Interviewer: This site on a LysR family transcriptional regulator from Bordetella hinzii mixes greasy loop residues with charged helices. How does a nanobody cover the first while satisfying the second?

The target is: MNRNLSLRHFRAFVAVAKTGSFTVAAKDLFLTQSALTATIQQFEEEIGFKLFDRSTRRVNLTAEAERFEAQAEHILRQFGLAPLLRTDQMA

The starting nanobody is: QVQLQESGGGLVQAGDSLRLSCTTSGSTSSIEAVGWFRQAPGEEREFGASIASDGSTNYADSVKGRFTISRDNAKNTVYLQMNSLKAEDTAVYYCAARAPDRVGYPILVTYWGQGTQVTVSS

Computed backbone of the complex, before any changes:
């Protein structure tokens, strides 16, 4: 890619990590739970490691994901602070 | 920073079609997705359908094949075409948008419309 790892992948990961729930995160993102699961799986394929442990009922971050979460939040903040198309829409 | 106004609700017969509209205003270029949710009396608000900024759509199983979401960017309007309506589709339908609440903050928030009633009678 680079496949252009997009904001939707990072937002999906952070939403599941923060809520601890694929169901709640899917609703927050306006997705079905199956679409969110597919988005997370695509992200895992692109980054080369698993983000969540599928062996339990609870959502558990993998060790790689625990280290990655802070970086994912930083990436989201950098896009939020990149006023590429900042406009006067708020004024 | 986003305002939403629904319209098009009403009373219809089972089997009829109805089109809902959601006009967005304010910081519309920052909207990442618009969706329709519905809430029947005494129930939790349930996801129905969404359309993301890249055009991709998602539908709950209860409406897939009967409802179609679409967008007209020139009018800042998202439509929900509802076909083959059933009594169980009776609900208040809310339009919602996911967008940032301020510049420089990466977290999206949900902005809600006021809702429009859809009632399907036999």

Designer: It begins by surrounding target F30 with its own F37, F47, S50, A96, R98 and T110, while its E32 pairs with target R11. Numbering is sequential along each chain, not an antibody scheme. Every structure and binding outcome here is computed, not measured.

Interviewer: Can I order A96→I with R98→V without worrying about losing binding?

Designer: No, predicted binding drops sharply. Both original CDR3 residues rest against target F30, and R98 also hydrogen-bonds to the target's D28 backbone. No reliable pose emerges; valine cannot make that side-chain bond, and isoleucine may crowd the ring.

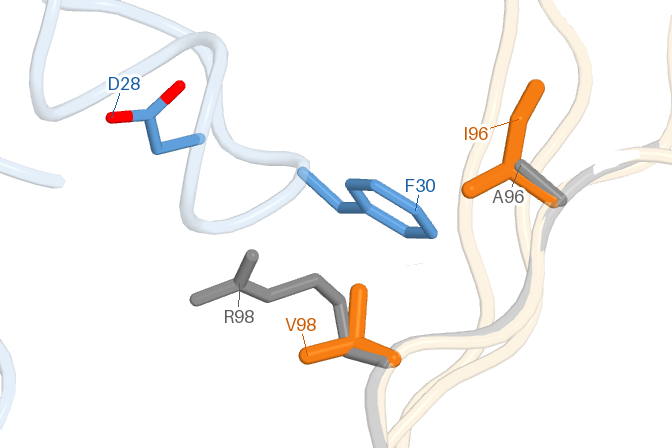
R98→V and A96→I on the earlier pose near target D28 and F30, with old side chains gray, new ones orange and target residues blue. Here and below, any dashes link polar atoms that lie close in one sampled model; some don't hold up in repeat predictions, and the text doesn't count them.

Interviewer: Explain what G35→M with V103→D does to binding.

Designer: It severely impairs predicted binding. G35 in CDR1 grazes target F30, while V103 in CDR3 has no lasting contact. The placement becomes uncertain, perhaps because methionine needs room that glycine leaves free.

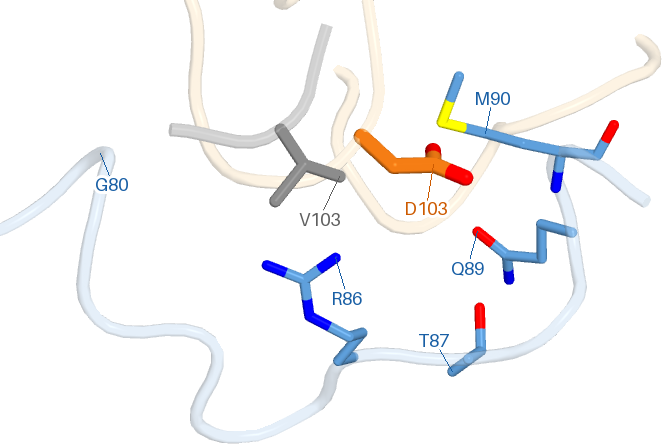
V103→D on the earlier pose near target G80, R86 and M90.

Interviewer: Is S29→Y with Y59→F likely to gain or lose affinity?

Designer: Likely neither. The pose shifts and the new CDR1 tyrosine reaches target P83, without evident benefit. Position 59 in CDR2 skims target T32 with or without its hydroxyl.

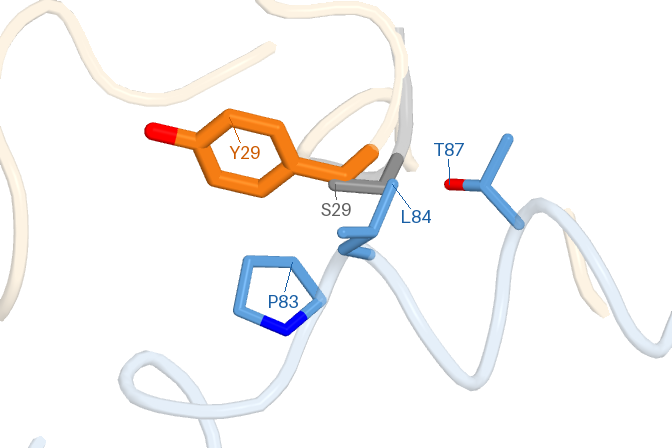
S29→Y near target P83, L84 and T87, with the old binder on the new pose.

Interviewer: Can I safely order Y59→S with T110→Y?

Designer: No, expect much weaker binding. T110 in CDR3 lies against target F30, where tyrosine may be too large, and serine removes the ring beside target T32. The model finds no convincing arrangement.

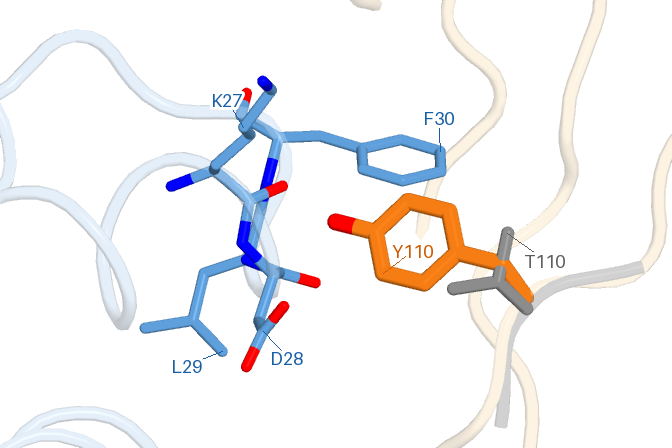
T110→Y on the earlier pose near target D28, L29 and F30.

Interviewer: What does E32→D with A99→V do?

Designer: It leaves predicted binding about unchanged. The shorter CDR1 acid keeps the salt bridge to target R11 but loses the packing, and position 99 still has no steady partner. In the shifted pose, binder N58 gains a possibly compensating bond to the target's T32 backbone.

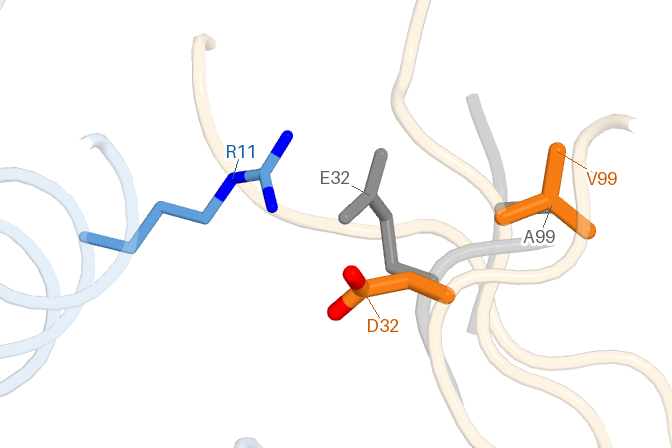
E32→D and A99→V with target R11.

Interviewer: Assess G35→L with Y59→E.

Designer: It is likely to lose much affinity, and no dependable pose remains. Leucine adds bulk beside target F30, while glutamate puts a charge near target T32. Either could be responsible.

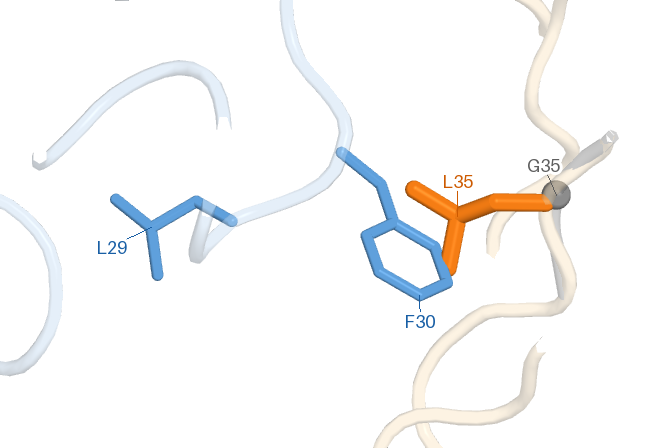
G35→L on the earlier pose near target L29 and F30.

Interviewer: Can I order N58→L with A96→T and keep binding?

Designer: No, binding likely falls steeply. N58 in CDR2 brushes the target's F30 to T32 stretch and A35, where leucine offers no side-chain hydrogen bonds. Threonine adds a branch against target F30. The complex no longer settles clearly.

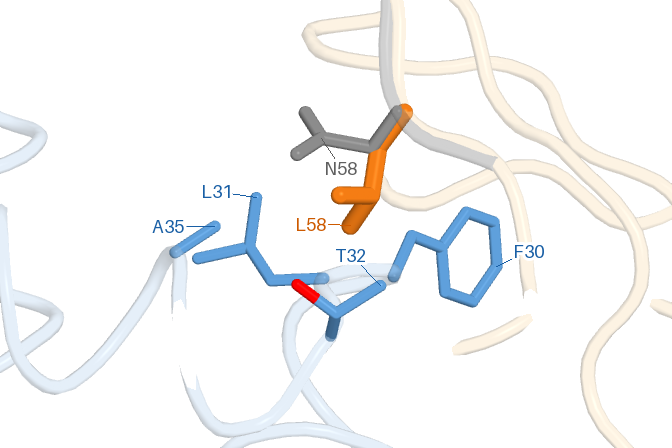
N58→L on the earlier pose near target F30, L31, T32 and A35.

Interviewer: Explain the effect of S27→L with G104→L.

Designer: It impairs predicted binding. Neither leucine finds a steady partner, and CDR3 position 104 loses its light touch on target G80 and L81. The pose moves, and a new salt bridge from binder D54 to target R8 apparently cannot compensate.

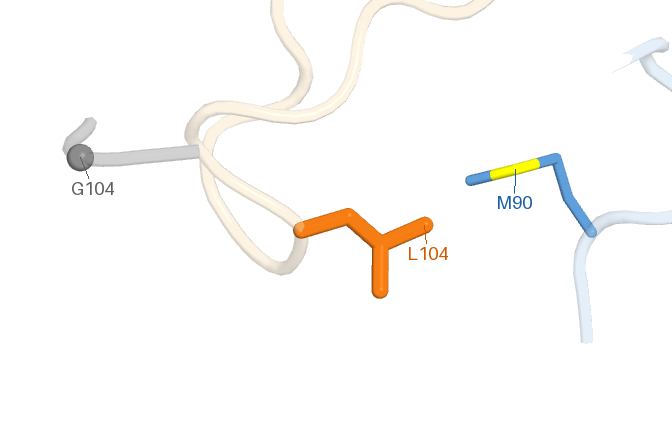
G104→L near target M90, with the old binder on the new pose.

Interviewer: Would R98→Y with P106→L gain or lose affinity?

Designer: A large loss is predicted, with no trustworthy pose. The variant gives up the arginine bonded to the target's D28 backbone and the proline against target L76 and R77, which may also brace CDR3.

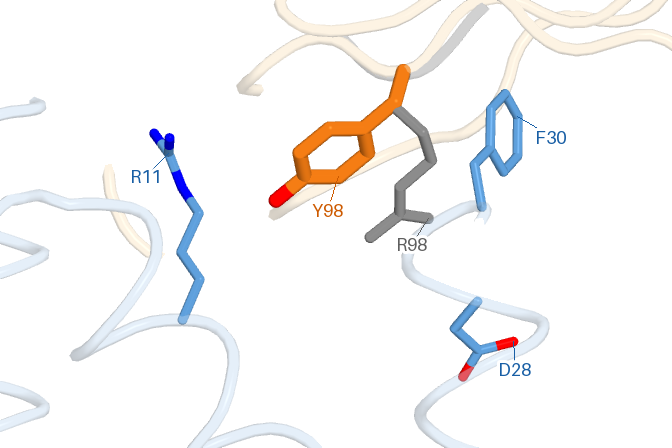
R98→Y on the earlier pose near target R11, D28 and F30.

Interviewer: Can I order N58→D with L108→E without losing binding?

Designer: Yes, binding should improve. In an adjusted pose, D58 turns a glancing contact into packing and hydrogen bonds with target T32, reaching both backbone and side chain. E108 in CDR3 keeps leucine's packing on target R11 and adds a salt bridge. Both acids find suitable partners, though their contributions are inseparable here. This becomes the best design so far, and both edits carry forward.

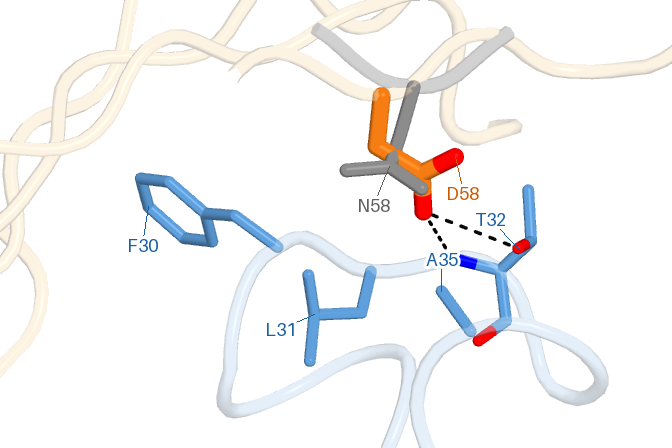
N58→D with target F30, L31, T32 and A35.

Interviewer: What does D54→Q with A97→Y do to that design?

Designer: It weakens predicted binding. D54 in CDR2 now pairs with target R8, and neutral glutamine gives up that salt bridge. Y97 only grazes target F30, as alanine does, and the shifted pose costs framework R45 its backbone bond to target K27.

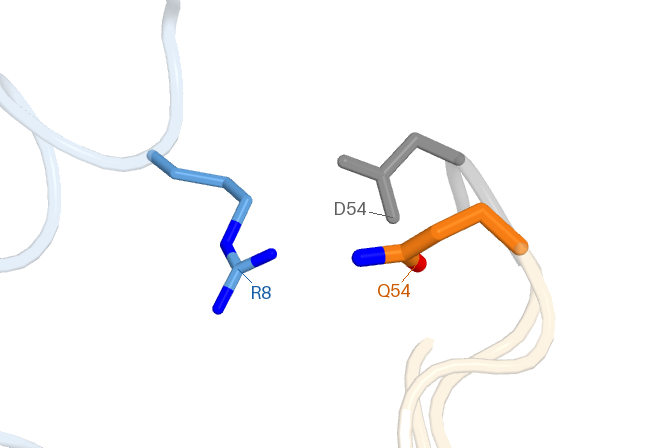
D54→Q with target R8.

Interviewer: Assess G35→S with P100→E.

Designer: Affinity likely falls a long way, and the placement is unresolved. Even serine may be too much beside target F30. P100 in CDR3 has no steady contact, but glutamate could alter the loop or sit poorly near the target's leucines.

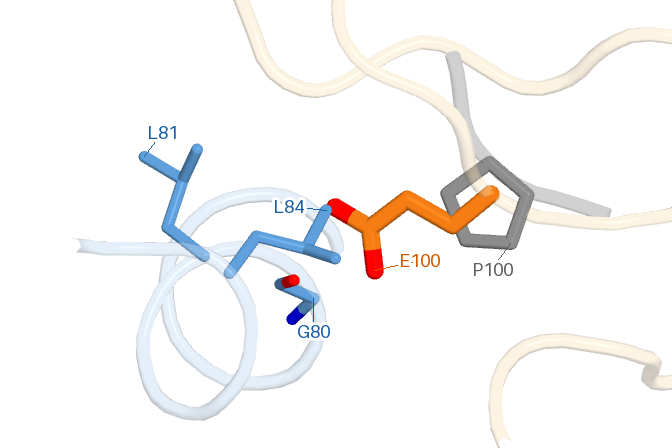
P100→E on the earlier pose near target G80, L81 and L84.

Interviewer: Is R98→L with R102→F safe to order?

Designer: No, predicted binding drops heavily, without a credible pose. R102 has no regular partner. Leucine removes R98's like charge near target R11, but also its bond to the target's D28 backbone and its long reach over L29 and F30, which may matter more.

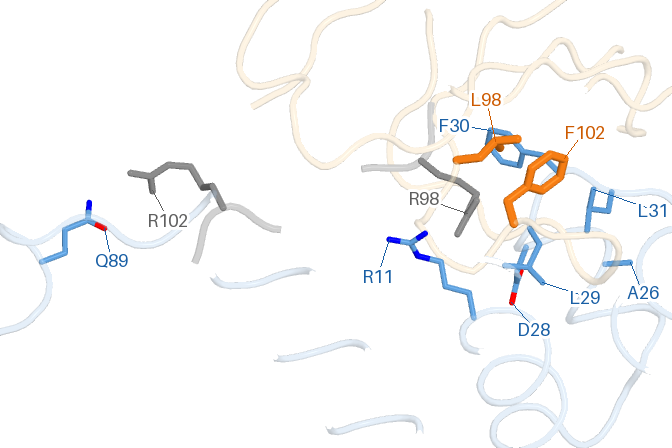
R98→L and R102→F on the earlier pose with target R11, D28, F30 and Q89.

Interviewer: Explain what G35→N with S50→H does.

Designer: It greatly impairs predicted binding. S50 in CDR2 touches target F30 and hydrogen-bonds to its backbone. Both replacements add bulk there, which may be why no clear pose survives.

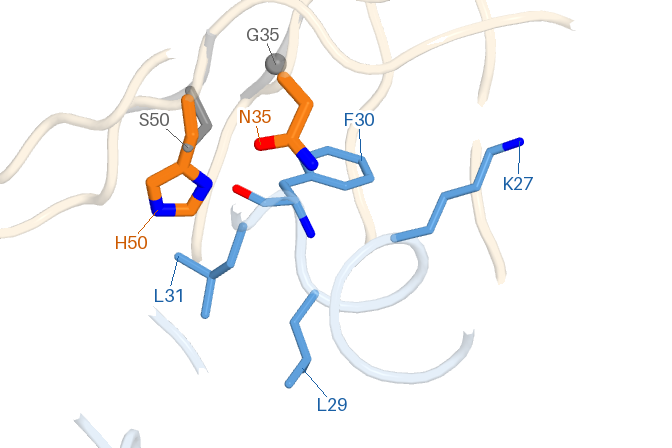
S50→H and G35→N on the earlier pose near target L29, F30 and L31.

Interviewer: Is E32→Q with P100→A likely to gain or lose affinity?

Designer: Likely to gain. Q32 leaves target R11, and both new residues settle against target L81. As the pose shifts, binder R102 meets target F79, binder I107 meets target L84, and R98's bond moves from the target's D28 backbone to L29. E108 stops packing on R11 but keeps the salt bridge. Removing proline may let CDR3 fit this greasy stretch. Both edits join the best design so far.

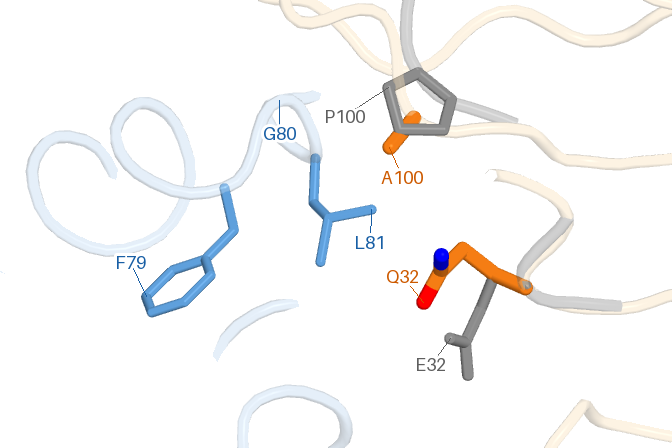
P100→A and E32→Q near target F79, G80 and L81, with the old binder on the new pose.

Interviewer: Can I order Y59→F with Y105→F without concern?

Designer: No, binding likely drops. Without the hydroxyl, CDR3 position 105 trades a hydrogen bond to target R77 for packing on target M90. Binder R98's bond to target L29 goes too, as does packing on target F79 and L84. Y59→F appears in an earlier neutral pair, so I suspect Y105→F.

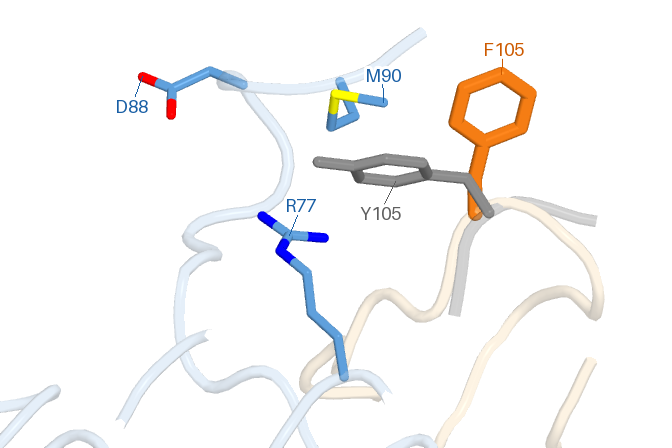
Y105→F with target R77, D88 and M90.

Interviewer: What does A96→Y with I107→Y do?

Designer: It badly impairs predicted binding, leaving the pose in doubt. A96 fits against target F30 and I107 against target L84, and either place may lack room for a ring.

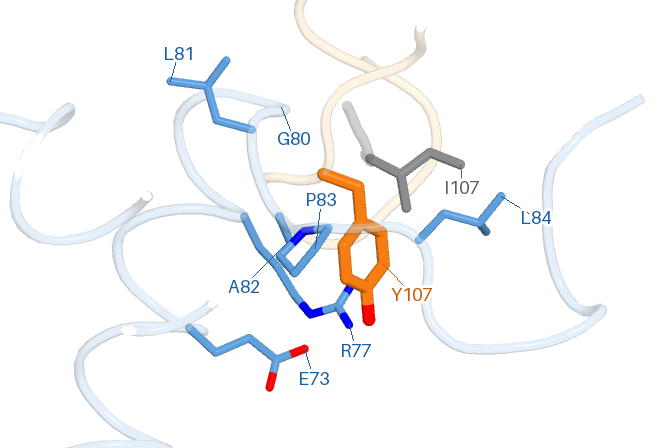
I107→Y on the earlier pose near target L81, P83 and L84.

Interviewer: Assess D58→N with A100→P.

Designer: A large affinity loss is likely. Asparagine keeps the bond to the target's T32 backbone and leans on target L31, but loses T32's side chain. Proline loses target L81, binder R102 leaves target F79, and R98 returns to target D28. These reversions support keeping D58 and A100, without separating them.

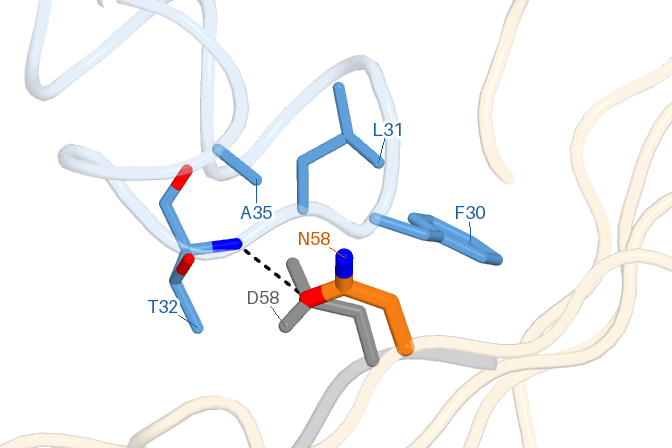
D58→N with target F30, L31, T32 and A35.

Interviewer: Can I order G35→M with D58→V without losing binding?

Designer: No, expect a steep drop, with no well-defined pose. Valine cannot supply aspartate's hydrogen bonds to target T32, and methionine again may crowd target F30.

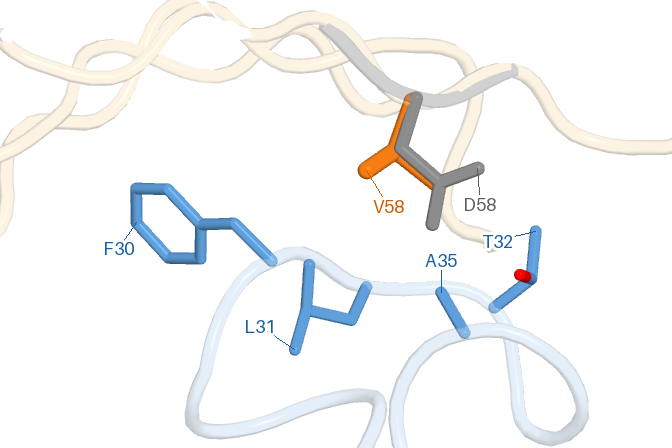
D58→V on the earlier pose near target F30, L31, T32 and A35.

Interviewer: Which design comes out best?

Designer: The one carrying E32→Q, N58→D, P100→A and L108→E. Its predicted binding is far better than at the start, although the modelled interface is only moderately certain.

Its sequence is: QVQLQESGGGLVQAGDSLRLSCTTSGSTSSIQAVGWFRQAPGEEREFGASIASDGSTDYADSVKGRFTISRDNAKNTVYLQMNSLKAEDTAVYYCAARAADRVGYPIEVTYWGQGTQVTVSS

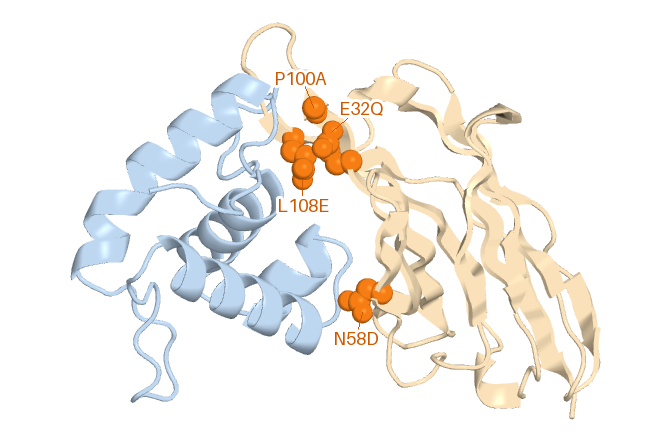
The final complex, with the target pale blue, the binder pale orange and changed side chains as orange spheres.

Interviewer: So what does this target want from a binder?

Designer: The predictions favor a close fit around target F30: aromatic F37 and F47, small G35, S50, A96 and T110, and R98 reaching the neighboring backbone. They favor acids at binder 58 and 108, facing target T32 and R11. Along the target's R77 to L84 stretch, they favor neutral Q32 and small A100 against L81, aliphatic I107 against L84, Y105's hydroxyl toward R77, and E108's backbone bonds to G80 and A82.

Avoid enlarging the residues around target F30, replacing binder R98, or trading hydrogen-bonding groups for greasy ones. Since every variant pairs two edits, these preferences for individual positions remain inferences.